Designing an antibody Fv against a DUF4920 protein

The target is a DUF4920 domain-containing protein from Aliidiomarina: MRTSLITTLLFALTVFVTSAQANNSNGLSFGETIPNIETTSLETFFENPESYIGKNILIEGVVTNSCERMGCWMSLKTTADHELFRIKVNDGEMVFPIAARGKTAWAYGAIETVELAPEEGSENPRTLFQLRPTGVRVAGE

The starting antibody, with VH and VL each numbered sequentially: VH: QVQLVQSGAEVKKPGASVKVSCKASGYTFTNHLIHWVRQAPGQRPEWMGWINPVFDMQKYSQKFQDRVNLTRDTSASTVFMELINLRFEDTAIYYCIRAFRKYPWGQGTLVTVSS VL: EIVLTQSPLSLPVTLGQPASISCRSSQDLVNEDGEDVLNWFQQRPGQSPRRLIYKASERDSGVPDRFSGSGSGTDFTLRISRVEAEDIGVYYCMQLRHYPLTFGQGTRLEIK

Modelled complex:
Amino acid sequence: MRTSLITTLLFALTVFVTSAQANNSNGLSFGETIPNIETTSLETFFENPESYIGKNILIEGVVTNSCERMGCWMSLKTTADHELFRIKVNDGEMVFPIAARGKTAWAYGAIETVELAPEEGSENPRTLFQLRPTGVRVAGE
Amino acid sequence: QVQLVQSGAEVKKPGASVKVSCKASGYTFTNHLIHWVRQAPGQRPEWMGWINPVFDMQKYSQKFQDRVNLTRDTSASTVFMELINLRFEDTAIYYCIRAFRKYPWGQGTLVTVSS
Amino acid sequence: EIVLTQSPLSLPVTLGQPASISCRSSQDLVNEDGEDVLNWFQQRPGQSPRRLIYKASERDSGVPDRFSGSGSGTDFTLRISRVEAEDIGVYYCMQLRHYPLTFGQGTRLEIK
């Protein structure tokens, strides 16, 4: 087995998987069909997050938490503690299951901001970025 | 354009059961909730519960949780509301509501409970 | 259980004049995002209800701009700036902040 064949397969699978997993996963699917466009990673998003406000984008990220009360949001893993991102639906529209935690999610929709009060023992208000989706997908088992 | 079409009016006796269907047309089922609400004559609307038809998850109003069952048939794009042990005060119009965009309501199903 | 109290319950109006409908909640309806989780519905005679306003002030698509929602916390208002004949019907507020979801009594809008 040649090293170049393995490297080529991994590269091709990596590129194809990012696009295909958004559309062809056998996991959870919410709302409308997700368009076949390039994903925006949270790393890329947080390089200039204000530039995305009000724009529709396809975000990909790992679910860290969700709320069971009304079930209307899932938070996504970021690279820095001050970088806060979640997928938020209107109350009463959807309920995200706890089983989504730790899985990759894709969400297409508009970027919004919410100003949060400072954390206990901190100084400044925090900005939460959230995506109000028209479509969401969570990877399967 | 999403439409919710409910089954026709029913007349039932006290102690019987009723099962109202709500068929979605113009789309396939999504994870958006289908709420069920009833309105008795001269009364405000009353929320009974919701179903997520893709996950088969339900939430019931405590008032109804012992008597209502929400189910679905995904192949037929249909949800069902079953209410058991009917009483005279269960006489109402029953509505299904899709919790997405303009919140379309079904046309309503009159259930009359009489002896 | 959250009680929504609408006033007035009957609202006769003259065509072309403004109308206001109040909805008062027994508890705060603000969610963790600072959004007021209150909807307004219109039910025209012989029709199913339709949503006019969500999040207290957001107009649904296709709803005429003469309809507006305002208020926060526990006190909310639906306003029609100029009543038209097609606005006849019953208007309900609904809260989705706390289970069980609840409705107001309804306000019947009638032309004088």

All structures here are modeled, so every effect on binding is a prediction rather than a measurement.

In the starting design, our first baseline, VH H32 in CDR-H1 rests against target G31. Is VH H32→K likely to reinforce the interaction? No, it likely undermines it severely. The mutant has no reliable modeled placement on the target. A flexible, charged lysine is probably a poor substitute for a flat ring lying against a glycine.

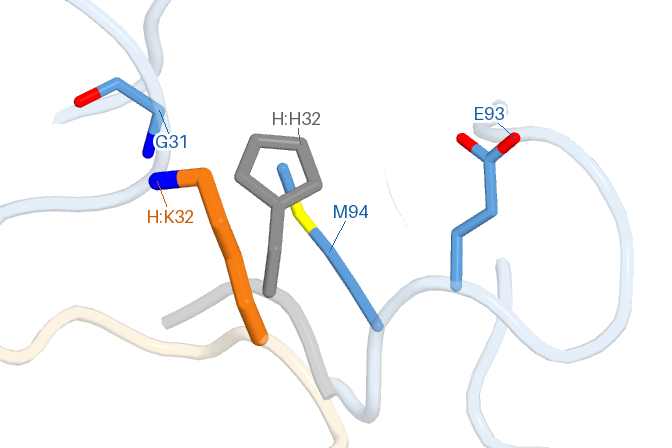
VH H32→K near target G31, E93 and M94, with the old side chain gray, the new one orange and target residues blue. In every panel, a dashed line is a polar contact in that particular model; the text goes by what most predictions agree on, which may be fewer bonds.

VH F55 in CDR-H2 lies against target L28, F30 and P97. Which binds more tightly, the VH F55→I mutant or the baseline? Neither; they look equivalent in the prediction, so the baseline stays. Isoleucine keeps target L28 and P97 but loses F30, while VH N31 gains a backbone hydrogen bond with target G31. This hydrophobic patch seems content with a smaller nonpolar side chain.

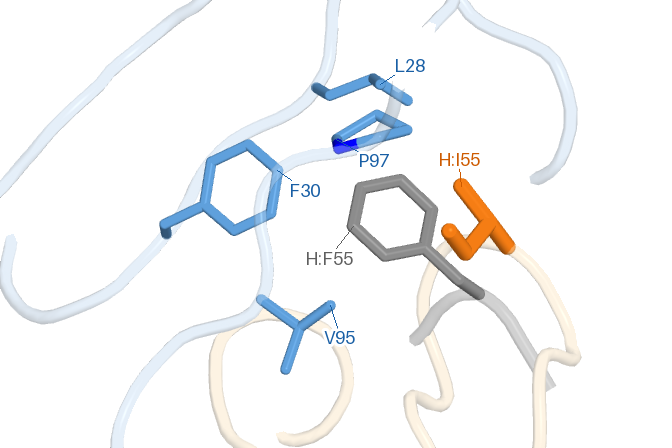
VH F55→I with target L28, F30, V95 and P97.

VL D33 in CDR-L1 forms salt bridges with target R86 and K88 and touches V114. What should we expect from VL D33→K? Binding is likely to be greatly impaired. No dependable complex emerges, plausibly because reversing the charge turns attraction to those basic residues into repulsion.

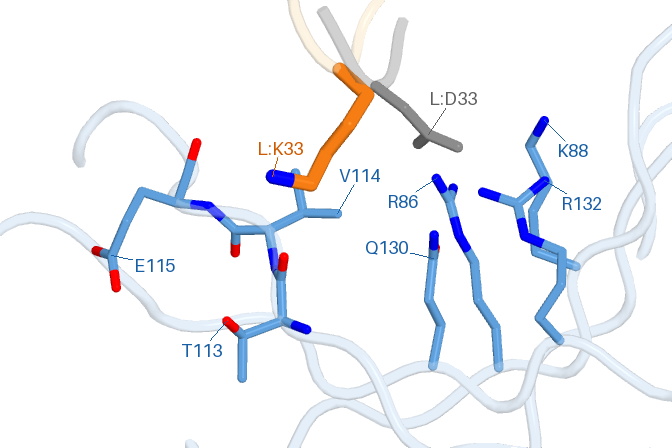
VL D33→K with target R86, K88, V114 and R132.

VL L96 in CDR-L3 only grazes target M70, D91 and G92. Is VL L96→R likely to strengthen binding? No, it likely weakens it. Arginine hydrogen-bonds to the backbone of target D91 and G92, but VL N31 and VL V37 lose their hold on D91. The long side chain may win its bonds at its neighbors' expense.

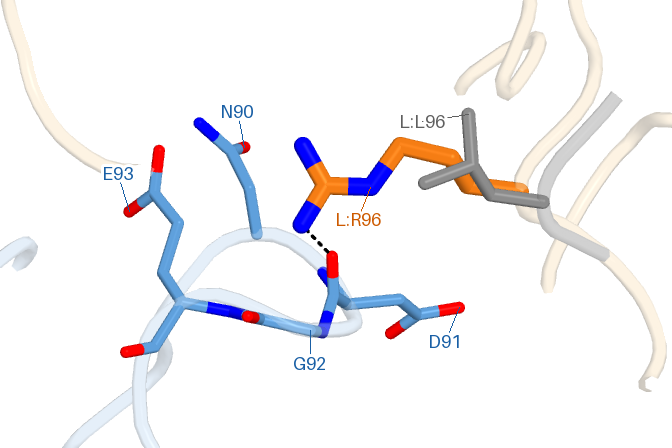
VL L96→R beside target N90, D91, G92 and E93.

VH N31 in CDR-H1 sits against target F30. Which holds the target more tightly, the VH N31→Y mutant or the baseline? The baseline is predicted to, by a wide margin. The mutant's position on the target becomes uncertain. Pairing aromatic rings sounds attractive, but there may be too little room here for tyrosine.

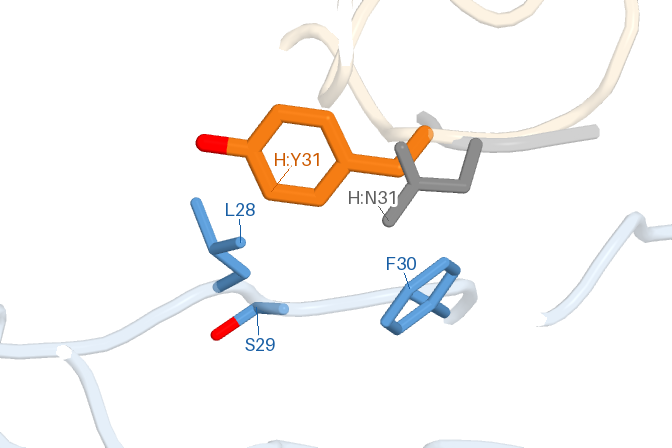
VH N31→Y beside target L28, S29 and F30.

VH H32 touches target G31, VH H35 hydrogen-bonds to the backbone of target G92, and VL R97 in CDR-L3 brushes target M70. What is the expected result of combining VH H32→R, VH H35→S and VL R97→I? Binding is likely impaired. The arginine still touches target G31 and the isoleucine engages target R69, but the serine makes no lasting contact. Losing the bond to G92 may be the cost, though no mutation is tested alone.

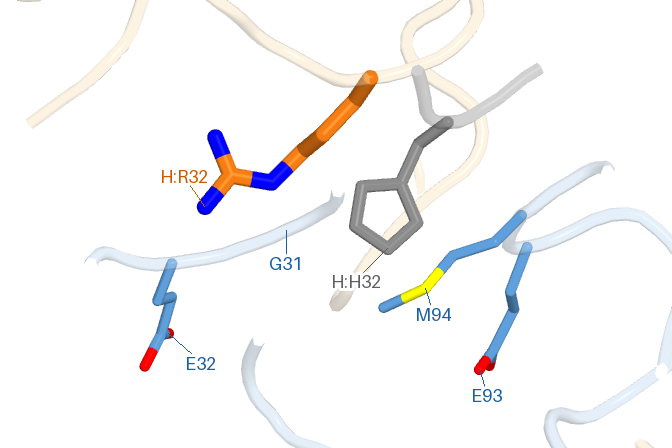
VH H32→R with target G31, E32, E93 and M94.

In CDR-L1, VL E32 forms salt bridges with target R69 and R86 and hydrogen-bonds to W73, while VL V37 touches target D91. VH N31, again, meets target F30. Are VH N31→Y, VL E32→K and VL V37→Q likely to reinforce the interaction? No, they likely damage it badly, leaving no trustworthy bound structure. The tyrosine has that effect by itself, so we cannot size the others' contributions, although a lysine facing arginines is unlikely to help.

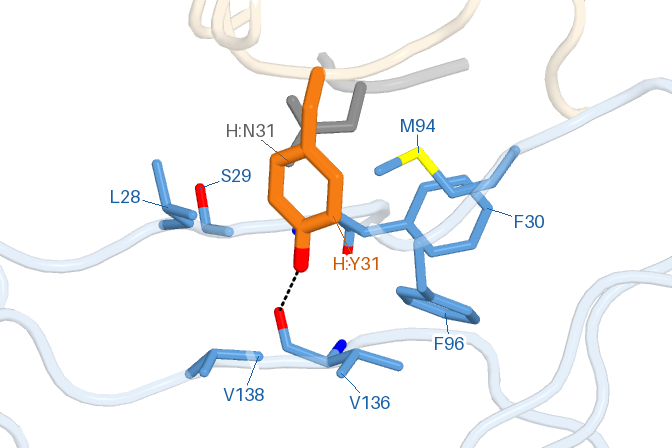
VH N31→Y with target L28, S29, F30 and M94.

VH N52 in CDR-H2 skims target V95, VH M57 rests on that same valine, and VH A99 in CDR-H3 lies against target E93. Which binds better, the baseline or a mutant with VH N52→Y, M57→L and A99→R? The prediction favors the baseline. Tyrosine settles against target F30 and V95, but leucine loses steady contact and arginine scarcely meets target G92 and E93. The salt bridge from VH R101 to target E32 also disappears. Crowding in CDR-H3 is one possible cause.

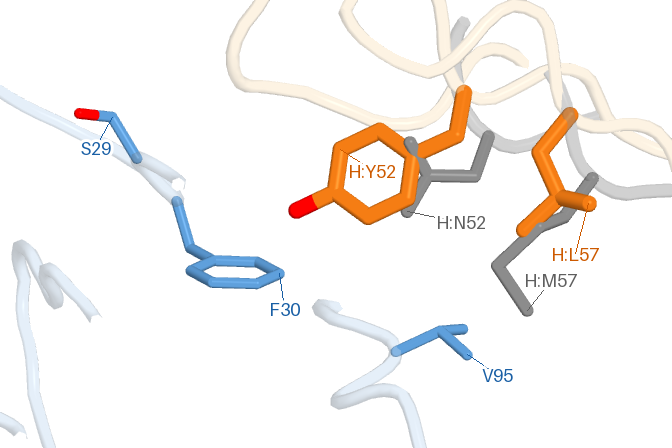
VH N52→Y and M57→L near target S29, F30 and V95.

VH F100 in CDR-H3 makes only glancing contact with target E32. What outcome do we expect for VH F100→S? Binding is likely much poorer, and the model finds no convincing way to seat the antibody. So faint a contact does not explain the loss; perhaps the ring supports the shape of the loop.

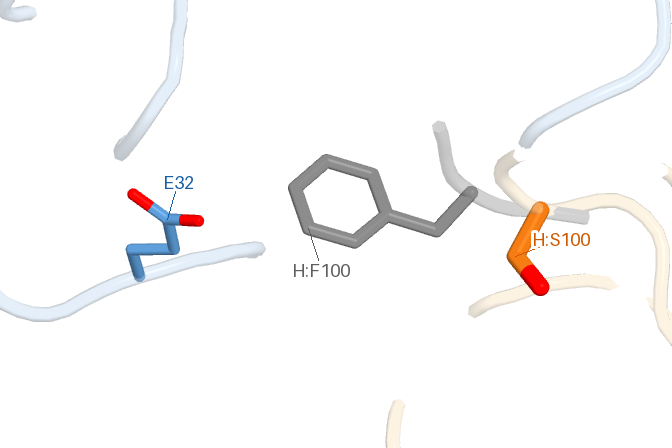
VH F100→S near target E32.

VH L33 in CDR-H1 shares a backbone hydrogen bond with target E93 and nestles against E93 and M94. Is VH L33→Y likely to tighten the interaction? No, it likely loosens it drastically. The bound arrangement can no longer be assigned with confidence. A larger, rigid ring may not fit this close to the target's loop.

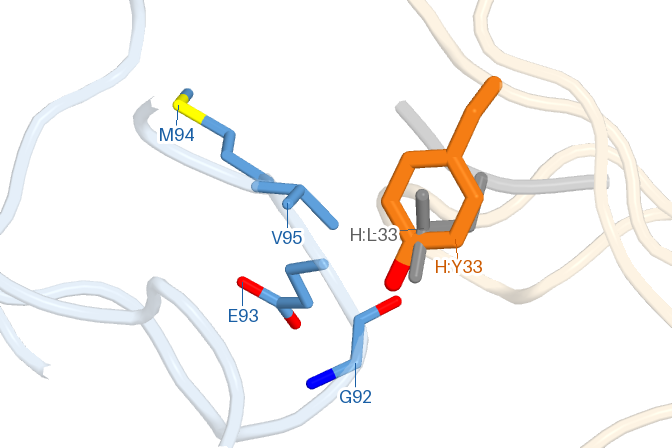
VH L33→Y beside target G92, E93, M94 and V95.

VL K55 in CDR-L2 sits near the like-charged target R132, while VH L33 meets target E93 and M94 and VH F100 grazes target E32. Which binds more tightly, the baseline or a mutant with VH L33→K, VH F100→I and VL K55→R? The baseline, by a large predicted margin. The mutant yields no credible complex. Placing a charge in a snug site and removing the CDR-H3 ring could each hurt, but their effects are entangled.

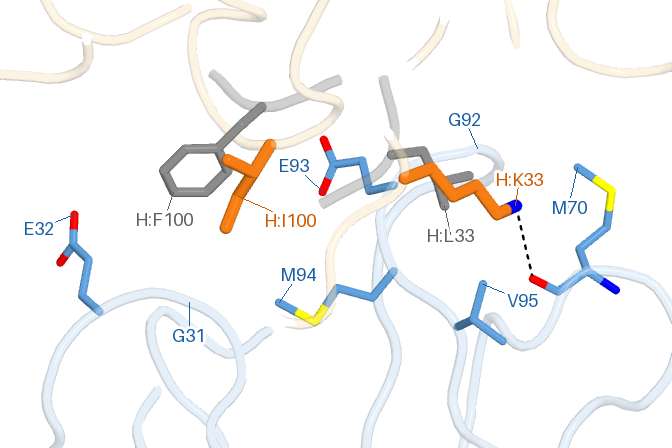
VH L33→K and F100→I with target E32, G92, E93 and M94.

Return to VH H32, resting on target G31. What is the expected effect of VH H32→F? Binding is likely greatly improved, and this mutant becomes the baseline. Phenylalanine covers target G31 and E32, VH N31 gains a backbone hydrogen bond with G31, and VH V54 and VL L96 meet target F30 and D91, respectively. Some contacts go, including VL N31's bond to D91. Recall the lysine tried here: a flat, uncharged ring seems to suit the backbone that glycine leaves exposed.

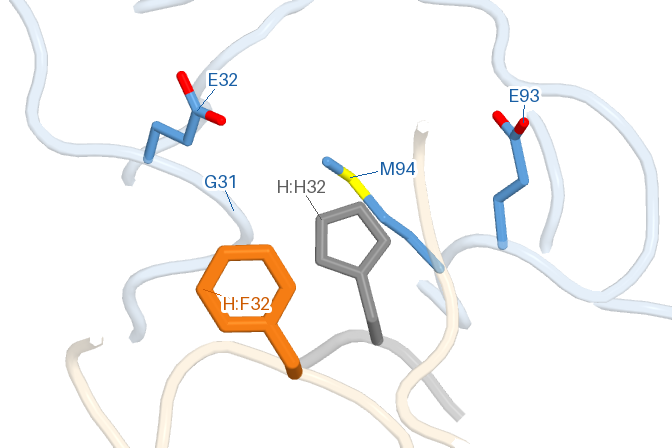
VH H32→F with target G31, E32, E93 and M94.

In this baseline, VH M57 in CDR-H2 has no consistent contact with the target. Is VH M57→E likely to reinforce binding? No, it likely leaves it as is, and the mutation is not kept. Glutamate only brushes target V95, suggesting a peripheral position where chemistry matters little.

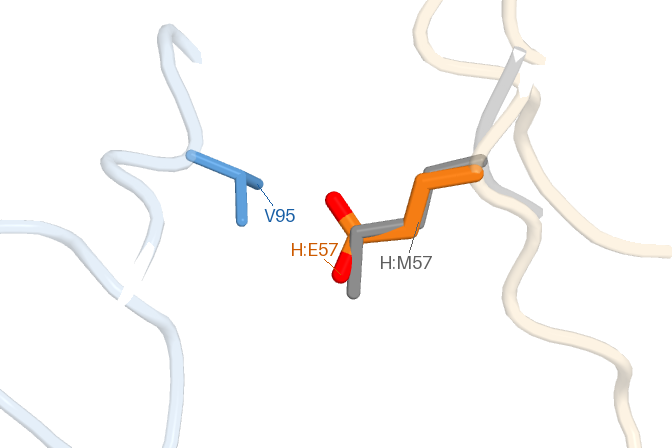
VH M57→E near target V95.

In CDR-H2, VH V54 now touches target L28 and F30, and VH F55 touches target L28 and P97. VL H98 in CDR-L3 skims target R69 and M70. Which binds more tightly, the baseline or a mutant with VH V54→P, VH F55→I and VL H98→Q? The mutant is predicted to, and all three mutations enter the baseline. Proline rests on target F30, isoleucine keeps L28 and P97, and glutamine has no steady partner. VL N31 regains its bond to target D91, and VL E32 makes a salt bridge with target R69 that the preceding baseline lacks. Proline may stiffen the loop usefully, but it is never isolated, and the isoleucine's earlier neutral result comes from a different background.

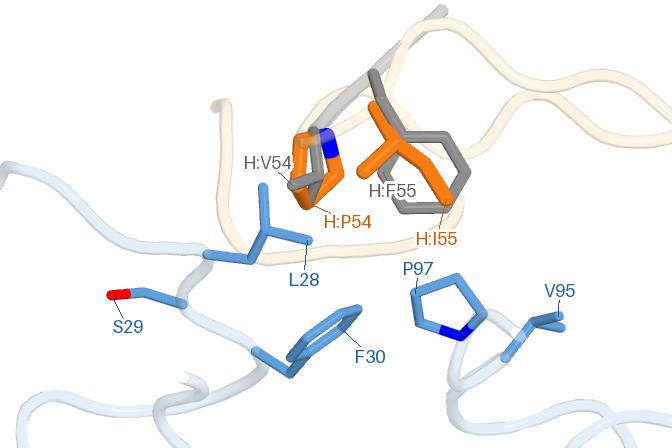
VH V54→P and F55→I with target L28, F30 and P97.

VH N52 in CDR-H2 now hydrogen-bonds to the backbone of target V95. What should we expect of VH N52→L? Binding is likely comparable, so asparagine stays. Leucine gives up the bond and leans on target F30, apparently an even trade of polar for hydrophobic contact.

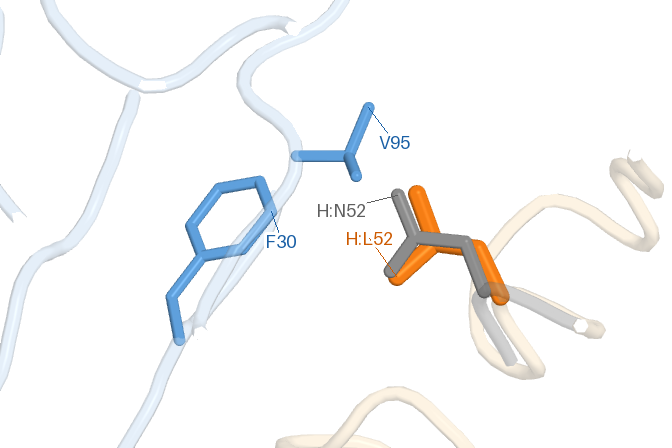
VH N52→L with target F30 and V95.

By now VH L33 rests on target V95, and VH F100 lies against target E93, M94 and T134. VL R97 hydrogen-bonds through its backbone to target R69, despite their like charges. Are VH L33→M, VH F100→L and VL R97→K likely to strengthen the interaction? No, they likely undermine it, and none is kept. Methionine adds target E93 and M94, and lysine keeps the backbone bond without the close charge pairing, but leucine loses target T134. A need for the ring at VH 100 would fit the serine and isoleucine mutants too, though this combination cannot prove it.

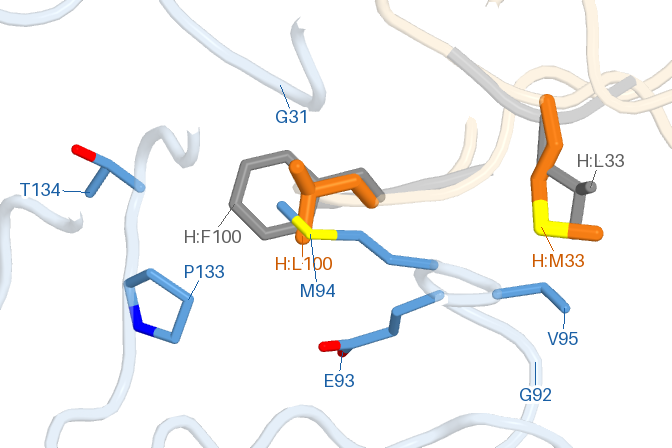
VH L33→M and F100→L with target E93, M94, V95 and T134.

VH Y103 in CDR-H3 hydrogen-bonds to the backbone of target G92 and touches E93. Which binds more tightly, the VH Y103→T mutant or the baseline? The mutant does in the prediction, and it becomes the baseline. Threonine makes no lasting contact itself. VH F100 now reaches target G31 and VL K55 hydrogen-bonds to target N90, while VH R101 loses its salt bridge with target E32. The smaller residue may let its neighbors settle, but the contacts do not clearly explain the gain.

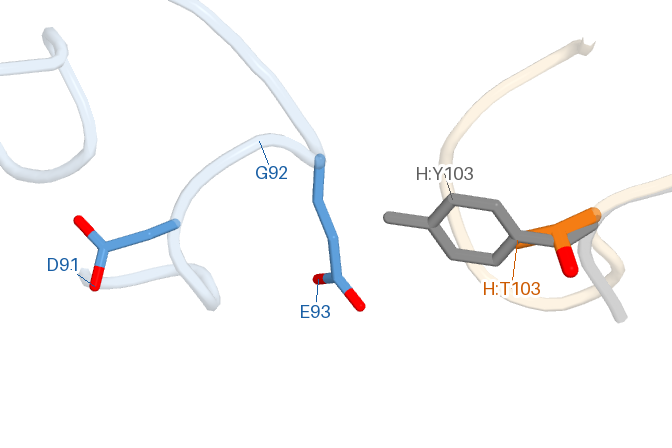
VH Y103→T near target D91, G92 and E93.

The best design overall carries VH H32→F, V54→P, F55→I and Y103→T with VL H98→Q. Its interface is confidently modeled, and it is predicted to bind far better than the start: VH: QVQLVQSGAEVKKPGASVKVSCKASGYTFTNFLIHWVRQAPGQRPEWMGWINPPIDMQKYSQKFQDRVNLTRDTSASTVFMELINLRFEDTAIYYCIRAFRKTPWGQGTLVTVSS VL: EIVLTQSPLSLPVTLGQPASISCRSSQDLVNEDGEDVLNWFQQRPGQSPRRLIYKASERDSGVPDRFSGSGSGTDFTLRISRVEAEDIGVYYCMQLRQYPLTFGQGTRLEIK

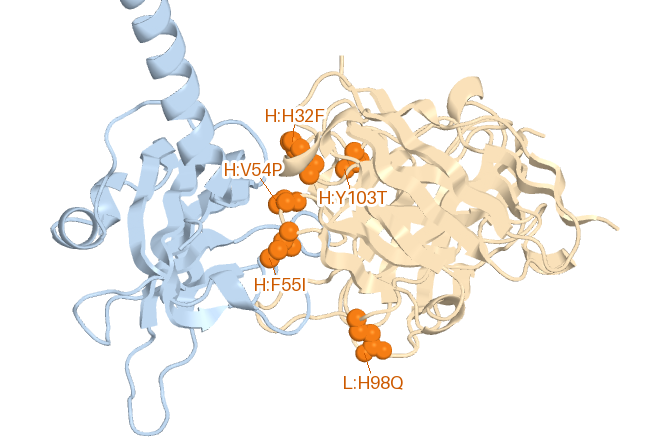
The final complex, with the target pale blue, the binder pale orange and the side chains that differ from the start as orange spheres.

So what does this target want from a binder? Along target L28 to E32, the predictions favor a compact asparagine at VH 31 and a flat, nonpolar ring at VH 32. The hydrophobic patch of target L28, F30, V95 and P97 suits nonpolar partners: VH L33, W50, P54 and I55, with phenylalanine also tolerated at VH 55. Around target N90 to M94, the favored design keeps hydrogen bonds from VH H35, VL N31 and VL K55, the ring of VH F100, and a small threonine at VH 103. The basic target residues R69, R86, K88 and R132 are met by acidic VL E32, D33 and E35, with the clearest evidence for D33.

The predictions argue against reversing that CDR-L1 charge, against tyrosine at VH 31 or 33, lysine at VH 32 or arginine at VL 96, and against removing the ring at VH 100, even where it appears to touch very little.